The target is a DUF4258 domain-containing protein from Pseudomonadota.

Target sequence: MPHVPLSRHADLRCAQRGIDNSVIQFILEKGRVVYDHHGGCRYFLGRAEKRRLARSSPELFRHYGRKLDLVVVLTAKGRPQVITAFVRNRRP

Starting binder sequence: SEDLGPDYDKQERIIDILKRDYPELVAGASVFALLTAADILHERGFATVTDPAIVREVFREAKAEEAAEQ

The predicted pose of the binder on its target:
């Protein structure tokens, strides 16, 4: 997937949440997508994607660590644009 | 299916409530505006979705954000 631009809103949220654009683009490249019924979609690394990454690129997997626990939200219609990203699994 | 966590669930529920309780605002909004509004309401707190004045303000802000992307 080519580089997907962040909206101004997404830039502000990512800065507030300490989320790097490089991690977002990595999730968009290596993650799976789930389409919603609202015209959007979400990219994330599921268990299978994480296992594949750990086996094929263990240095990259260790480098990113828990930064990979994100959900990236995009519009699915028109020009793709990142709306926001948030931490997927908060600690109990 | 994968568990995307409680924040994903809250955002999905916010969108469902917006469609149910504010259909005129949703019908008048692009996908960009709807998803942006849901993210703003989520950040402010789930209970904000029950306040019509806040919801209308948030949709105005989301539409302003969309216009700035033009």

All structures and all gains or losses in binding described here are computed predictions, and none has been checked by experiment.

## Step 1: p.Ile40Thr

The change p.Ile40Thr is predicted to strengthen binding. Ile40, in the binder's third helix, rests against target His9, whereas the smaller threonine only grazes His9 and Arg13. Binder Glu65 trades its salt bridge to target Arg8 for packing and backbone hydrogen bonds around Arg8 and His9, and binder Asp39 loses its bridge to Arg13. A small polar residue may suit this charged patch better, though the contacts give no clear cause. Thr40 is carried forward.

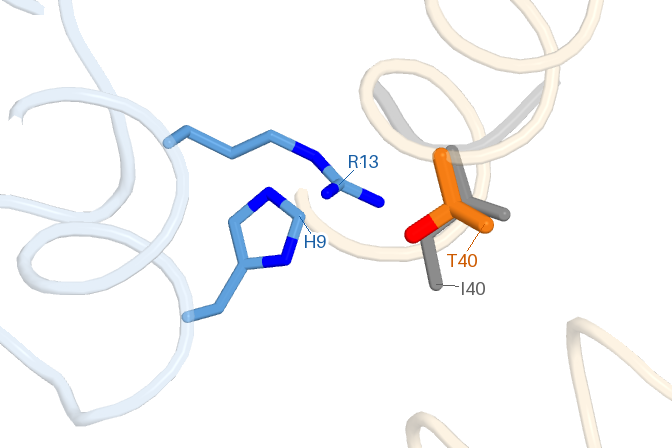
The site of p.Ile40Thr beside target His9 and Arg13, with the old side chain gray, the new one orange and target residues blue. Only one of the repeated predictions is pictured each time, with dashes for its possible hydrogen bonds; some don't hold up in repeat predictions, and the text doesn't count them.

## Step 2: p.Asp9Arg

With p.Asp9Arg, predicted binding is essentially unchanged. Neither side chain makes a lasting contact with the target from this spot in the binder's first helix, which probably explains why even a charge reversal is tolerated. Asp9 stays.

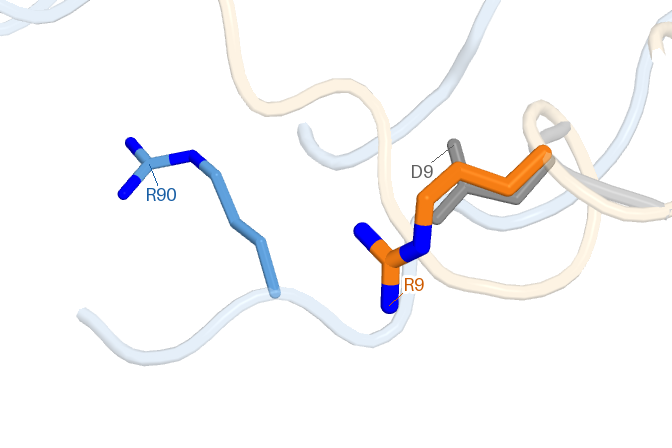
The site of p.Asp9Arg, with target Arg90.

## Step 3: p.Lys19Tyr

Predicted affinity falls with p.Lys19Tyr. Binder Lys19 lies against His38 in a target loop and hydrogen bonds to it, while tyrosine hardly reaches that residue. Binder Asp3 and Gln11 also lose contacts with target Arg88 and Phe86, although Asp39 recovers its bridge to Arg13. A flexible lysine seems to meet the histidine more easily than a rigid ring, and it is retained.

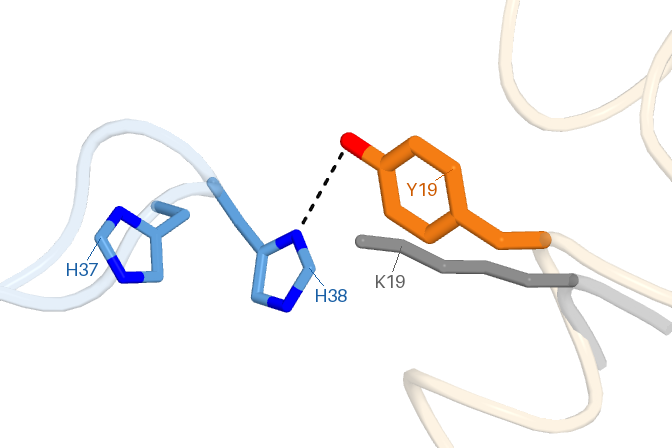
The site of p.Lys19Tyr, with target His37 and His38.

## Step 4: p.Asp7Glu/p.Thr36Val

The double change p.Asp7Glu/p.Thr36Val gives a better predicted binder. The partners stay the same: binder residue 7 sits against target Phe86, and residue 36 against His9. Binder Glu65 loses its hydrogen bond to the target Arg8 backbone. Glutamate adds a methylene and valine swaps a hydroxyl for a methyl, so either could offer a ring more nonpolar surface, but their effects cannot be separated. Both join the best design so far.

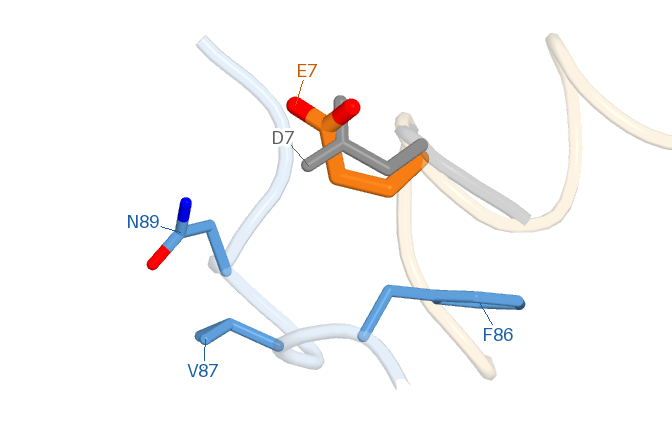
The p.Asp7Glu half of the pair, with target Phe86, Val87 and Asn89.

## Step 5: p.Leu35Met

The change p.Leu35Met is predicted to weaken binding. Methionine keeps the leucine's contact with target Ile83 and also reaches His38, while binder Glu2 and Pro6 lose contacts with target Gly46 and Asn89. Reaching an extra residue need not help: compact, branched leucine may fit the strand surface better than a more flexible chain. Leu35 remains.

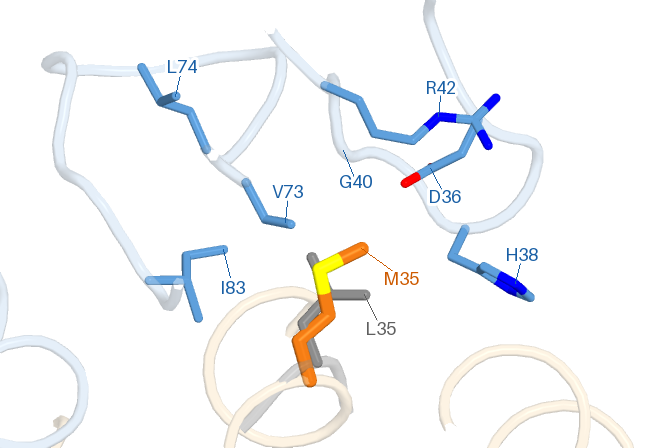
The site of p.Leu35Met, with target residues including His38, Val73 and Ile83.

## Step 6: p.Asp39Tyr

Predicted binding is greatly reduced by p.Asp39Tyr. Binder Asp39 hydrogen bonds to target His9 and Thr84 and forms a salt bridge with Arg17. Tyrosine instead lies against Val73 and Thr84 and hydrogen bonds to target Arg42, and binder Tyr8, Val31 and Phe32 each give up some packing. The ring's new contacts apparently cannot replace a carboxylate held between hydrogen bond donors and a positive charge. The change is dropped.

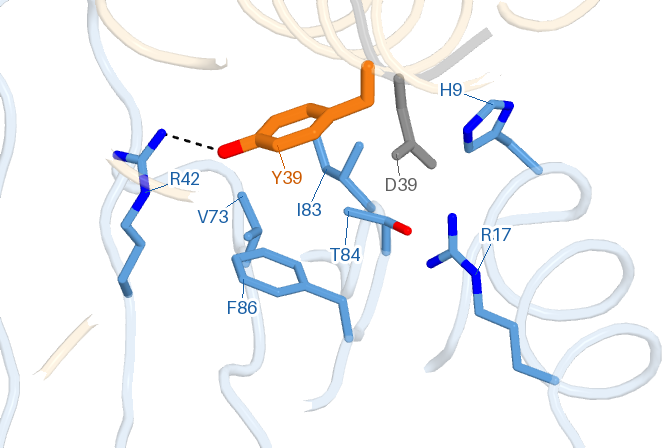
The site of p.Asp39Tyr, with target residues including His9, Arg17, Arg42, Val73 and Thr84.

## Step 7: p.Asp39Gly

The p.Asp39Gly variant is a much poorer predicted binder. Glycine loses the aspartate's links to target His9, Arg17 and Thr84, and a new bridge from binder Glu43 to target Arg13 does not make up for them. Since removing the side chain also hurts, tyrosine's bulk is unlikely to be the whole explanation for step 6, though glycine may additionally loosen the helix. Asp39 is kept.

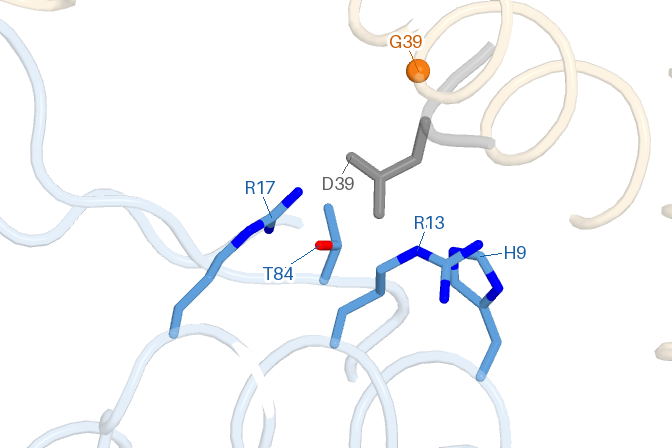
The site of p.Asp39Gly, with target His9, Arg13, Arg17 and Thr84.

## Step 8: p.Glu2Trp

With p.Glu2Trp, the design is predicted to bind more weakly. Glu2, in the binder's N-terminal loop, lies over target Phe44 and Gly46 and pairs with Arg88. Tryptophan keeps that packing and adds contact with Arg32, but cannot form the salt bridge. Among these arginines, negative charge seems more useful than a large aromatic surface, and Glu2 stays.

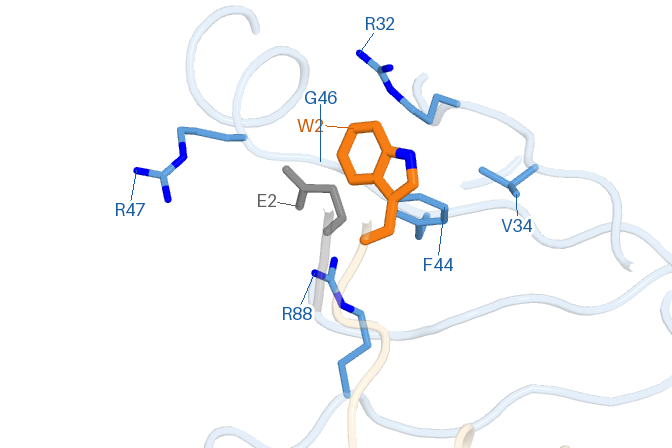
The site of p.Glu2Trp, with target residues including Arg32, Phe44, Gly46 and Arg88.

## Step 9: p.Gln11His

Predicted affinity rises with p.Gln11His. Glutamine at this first-helix position contacts only target Phe86, whereas histidine touches both Phe86 and Val73. One turn away, binder Tyr8 gains packing against target Val71 and Val73 and a hydrogen bond to Arg42, while binder Glu12 loses its salt bridge to that arginine. The flat imidazole plausibly helps both rings settle onto the hydrophobic face of the target's strands. His11 becomes part of the best design so far.

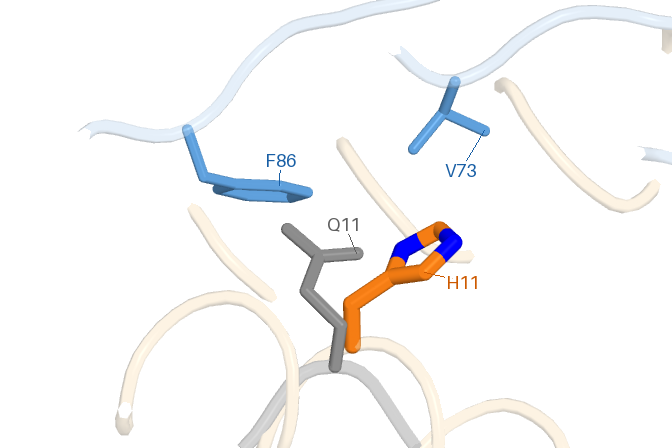
The site of p.Gln11His, with target Val73 and Phe86.

## Step 10: p.Asp3Ser

The change p.Asp3Ser leaves predicted binding about where it was. Binder residue 3 hydrogen bonds to target Arg88 through its own backbone, which serine does just as aspartate did. The charge therefore looks dispensable, but with nothing gained, Asp3 remains.

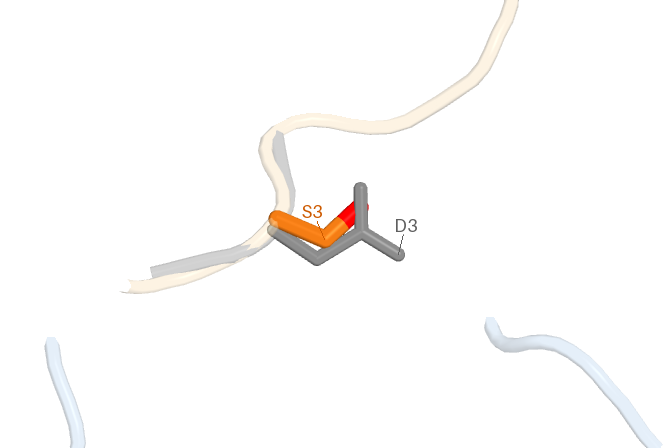
The site of p.Asp3Ser, with no target residue near enough to be drawn.

## Step 11: p.Val36Tyr

A poorer predicted binder results from p.Val36Tyr. In the best design so far, Val36 touches both target His9 and Ile83. Tyrosine keeps only His9, and neighboring binder Leu35 loses contact with target Thr75, although Glu65 regains a salt bridge to Arg8. The ring is probably too large to let the helix sit snugly here, and valine is retained.

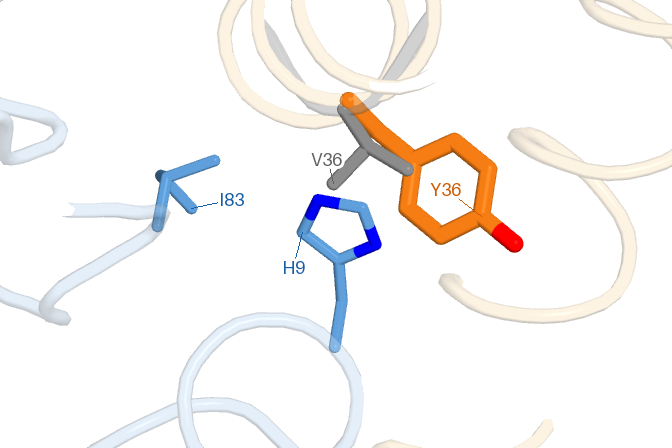
The site of p.Val36Tyr, with target His9 and Ile83.

## Step 12: p.Asp3Glu

Predicted binding is reduced with p.Asp3Glu. Glutamate keeps the backbone hydrogen bond to target Arg88, adds a salt bridge to Arg32 and bonds to the Arg47 backbone. However, binder Glu2 loses its own bridge to Arg32 and its contact with Phe44, and Leu4 comes away from Arg88, even as Glu7 gains contacts there. The longer acid seems to take over its neighbor's partners and shift the loop, so it is not adopted.

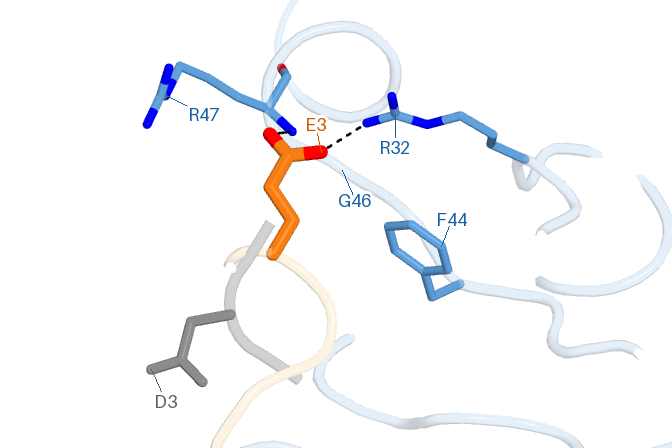
The site of p.Asp3Glu, with target Arg32, Phe44, Gly46 and Arg47.

## Step 13: p.Pro6Asn

There is no clear shift in predicted affinity with p.Pro6Asn. Pro6, at the start of the binder's first helix, only brushes target Asn89, and asparagine makes similarly faint contact with Asn89, Arg91 and Pro92. Binder Asp3 and Asp9 gain salt bridges to Arg91, but these may count for little because the end of the target chain could be mobile. Pro6 stays.

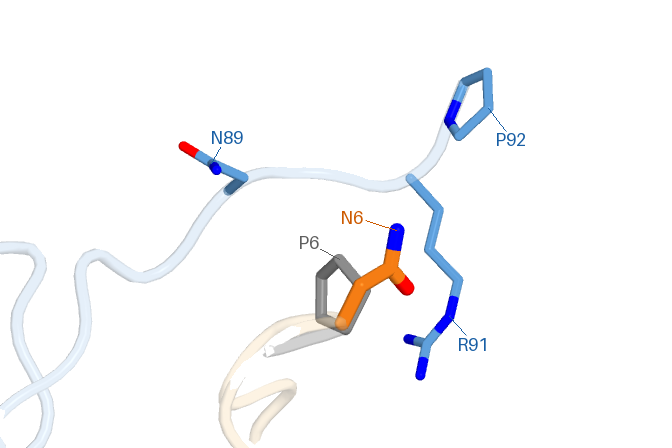
The site of p.Pro6Asn, with target Asn89, Arg91 and Pro92.

## Step 14: p.Glu2Pro/p.Glu43Leu

Together, p.Glu2Pro/p.Glu43Leu are predicted to weaken binding sharply. Proline at binder position 2 keeps only the contact with target Phe44, giving up Gly46, the salt bridges to Arg32 and Arg88 and a hydrogen bond to the Arg47 backbone. Leucine at position 43 still lies against target Arg13 but cannot pair with Arg17. Removing acids from two basic patches is a likely cause, though the share of each is unknown. Neither change is kept.

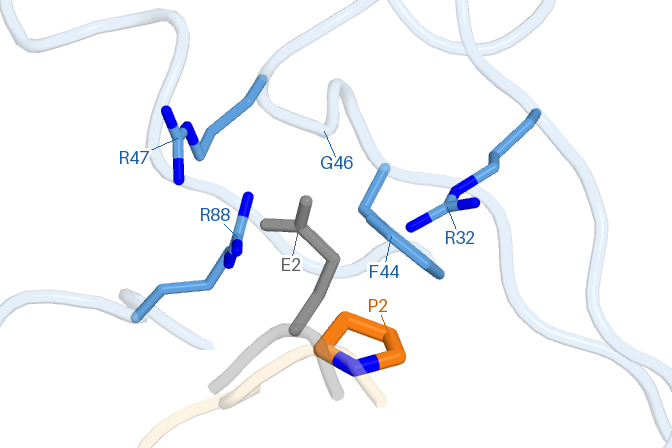
The p.Glu2Pro half of the pair, with target Arg32, Phe44, Gly46, Arg47 and Arg88.

## Step 15: p.Ile15Val/p.Glu65Ala

Predicted binding is about the same with p.Ile15Val/p.Glu65Ala. Valine preserves the isoleucine's contact with target His38. Alanine, in the binder's fifth helix, gives up Glu65's packing and backbone hydrogen bond at target His9, and binder Leu35 loses contact with Thr75. Glu65's contacts have varied from step to step and may be peripheral, though the two changes could also offset each other. The best design so far is unaltered.

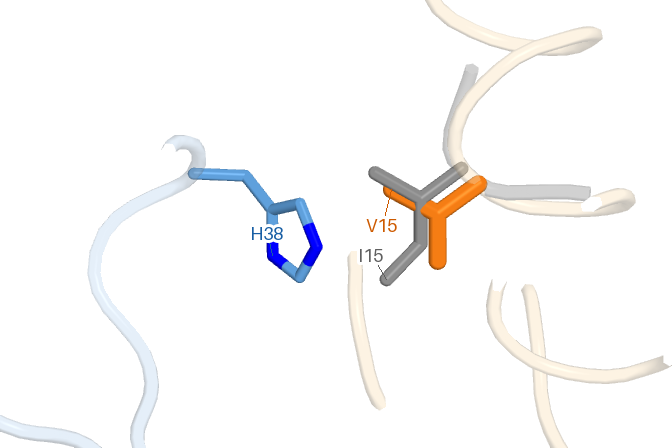
The p.Ile15Val half of the pair, with target His38.

## Step 16: p.Asp39Leu

Predicted affinity falls steeply with p.Asp39Leu. By now binder Asp39 pairs with both target Arg13 and Arg17 while hydrogen bonding to His9 and Thr84. Leucine has a similar branched shape, but its side chain can make neither kind of bond. The variant cannot be placed reliably on the target, so its contacts are unknown, and it is set aside.

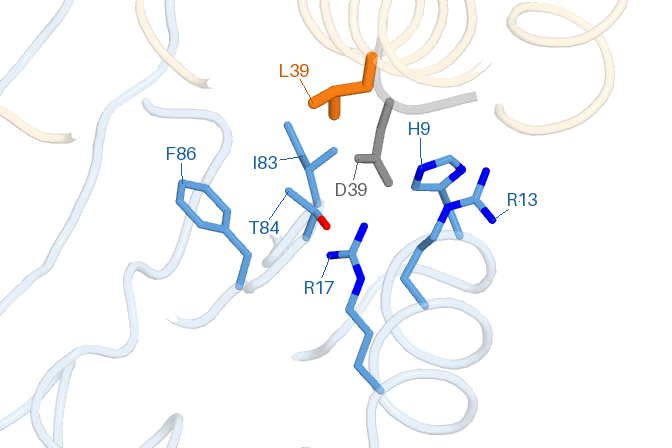
The site of p.Asp39Leu, with target residues including His9, Arg13, Arg17 and Thr84.

## Step 17: p.Asp39Val

The p.Asp39Val variant is predicted to bind far more weakly. Valine still touches target His9 and Thr84, but without the aspartate's hydrogen bonds or salt bridges. Binder Tyr8 also leaves target Val71 and Val73, and new salt bridges from binder Glu12 and Glu43 do not compensate. Filling the space is apparently not enough: the missing carboxylate is what valine, leucine, glycine and tyrosine have in common. Asp39 remains.

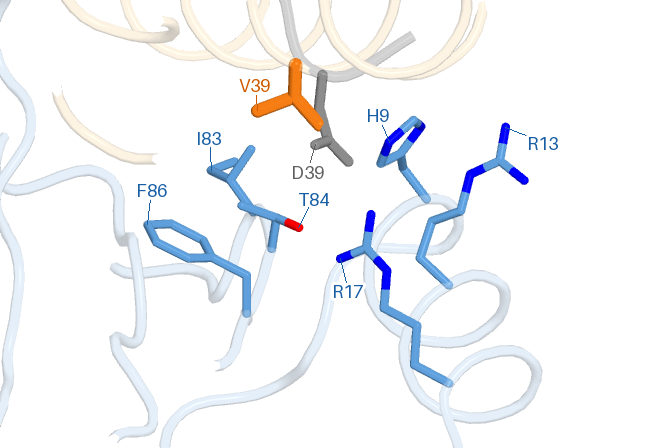
The site of p.Asp39Val, with target residues including His9, Arg13, Arg17 and Thr84.

## Step 18: p.Leu4Asp/p.Val36Leu

The combination p.Leu4Asp/p.Val36Leu is a far poorer predicted binder. Binder Leu4 nestles among target Arg42, Phe44, Val71 and Arg88. Aspartate leaves that site for Arg32, Gly46 and Arg47, and the pose shifts, with binder Glu2 and Asp3 losing contacts too. Leu36 keeps target His9 but loses Ile83, as tyrosine did. Both the lost hydrophobic anchor and the added bulk at position 36 could contribute, and neither change is carried forward.

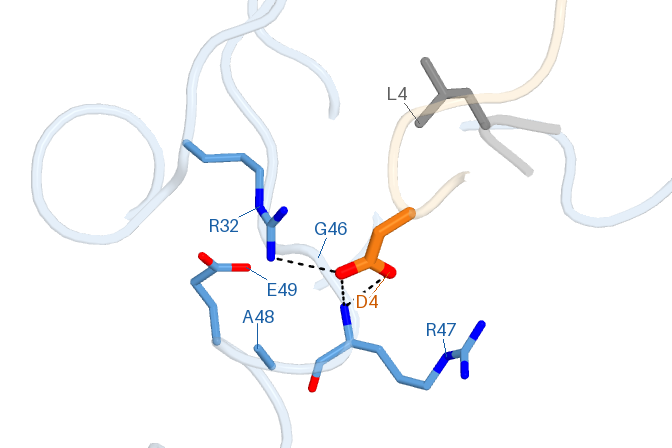
The site of p.Leu4Asp, with the old binder overlaid on the new pose and target residues including Arg32, Gly46 and Arg47.

## What the predictions favor

The best design overall carries p.Asp7Glu/p.Gln11His/p.Thr36Val/p.Ile40Thr and is predicted to bind much more tightly than the starting design, in a confidently modelled complex.

Final sequence: SEDLGPEYDKHERIIDILKRDYPELVAGASVFALLVAADTLHERGFATVTDPAIVREVFREAKAEEAAEQ

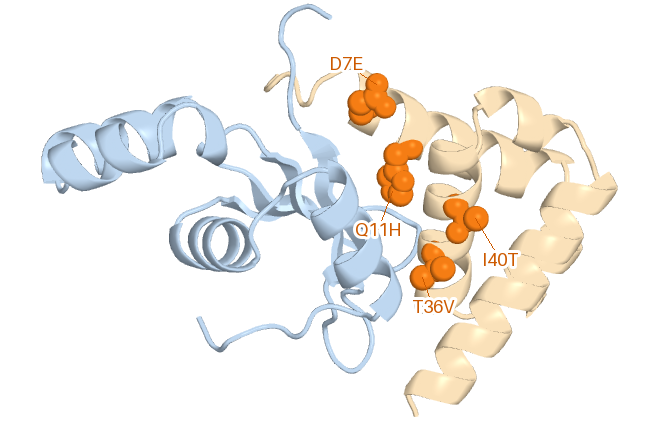
The whole final complex, with the target pale blue, the binder pale orange and the side chains that differ from the start as orange spheres.

Above all, the predictions favor aspartate at binder position 39, where it joins target His9, Arg13, Arg17 and Thr84. Glutamate at position 2 serves another basic patch, at target Arg32 and Arg88. Binder Glu43 also pairs with Arg17, although it was never changed alone.

Between these patches, the target's strands offer a surface for rings and compact hydrophobic groups. In the model, binder Leu4, Tyr8 and His11 cover target Phe44, Val71, Val73 and Phe86, while Phe32, Leu35 and Val36 gather around Ile83. The predictions prefer histidine to glutamine at binder position 11, leucine to methionine at 35 and threonine to isoleucine at 40. Glu7 and Val36 are supported as a pair, and lysine does better than tyrosine at 19. Positions 6 and 9 tolerate the substitutions tried, as does position 3 with serine.

The models argue against stripping acids from the arginine patches, putting a bulky ring at binder position 36, or lengthening residue 3 into Glu2's territory. On this target, a new contact is of doubtful value when it displaces one that already fits.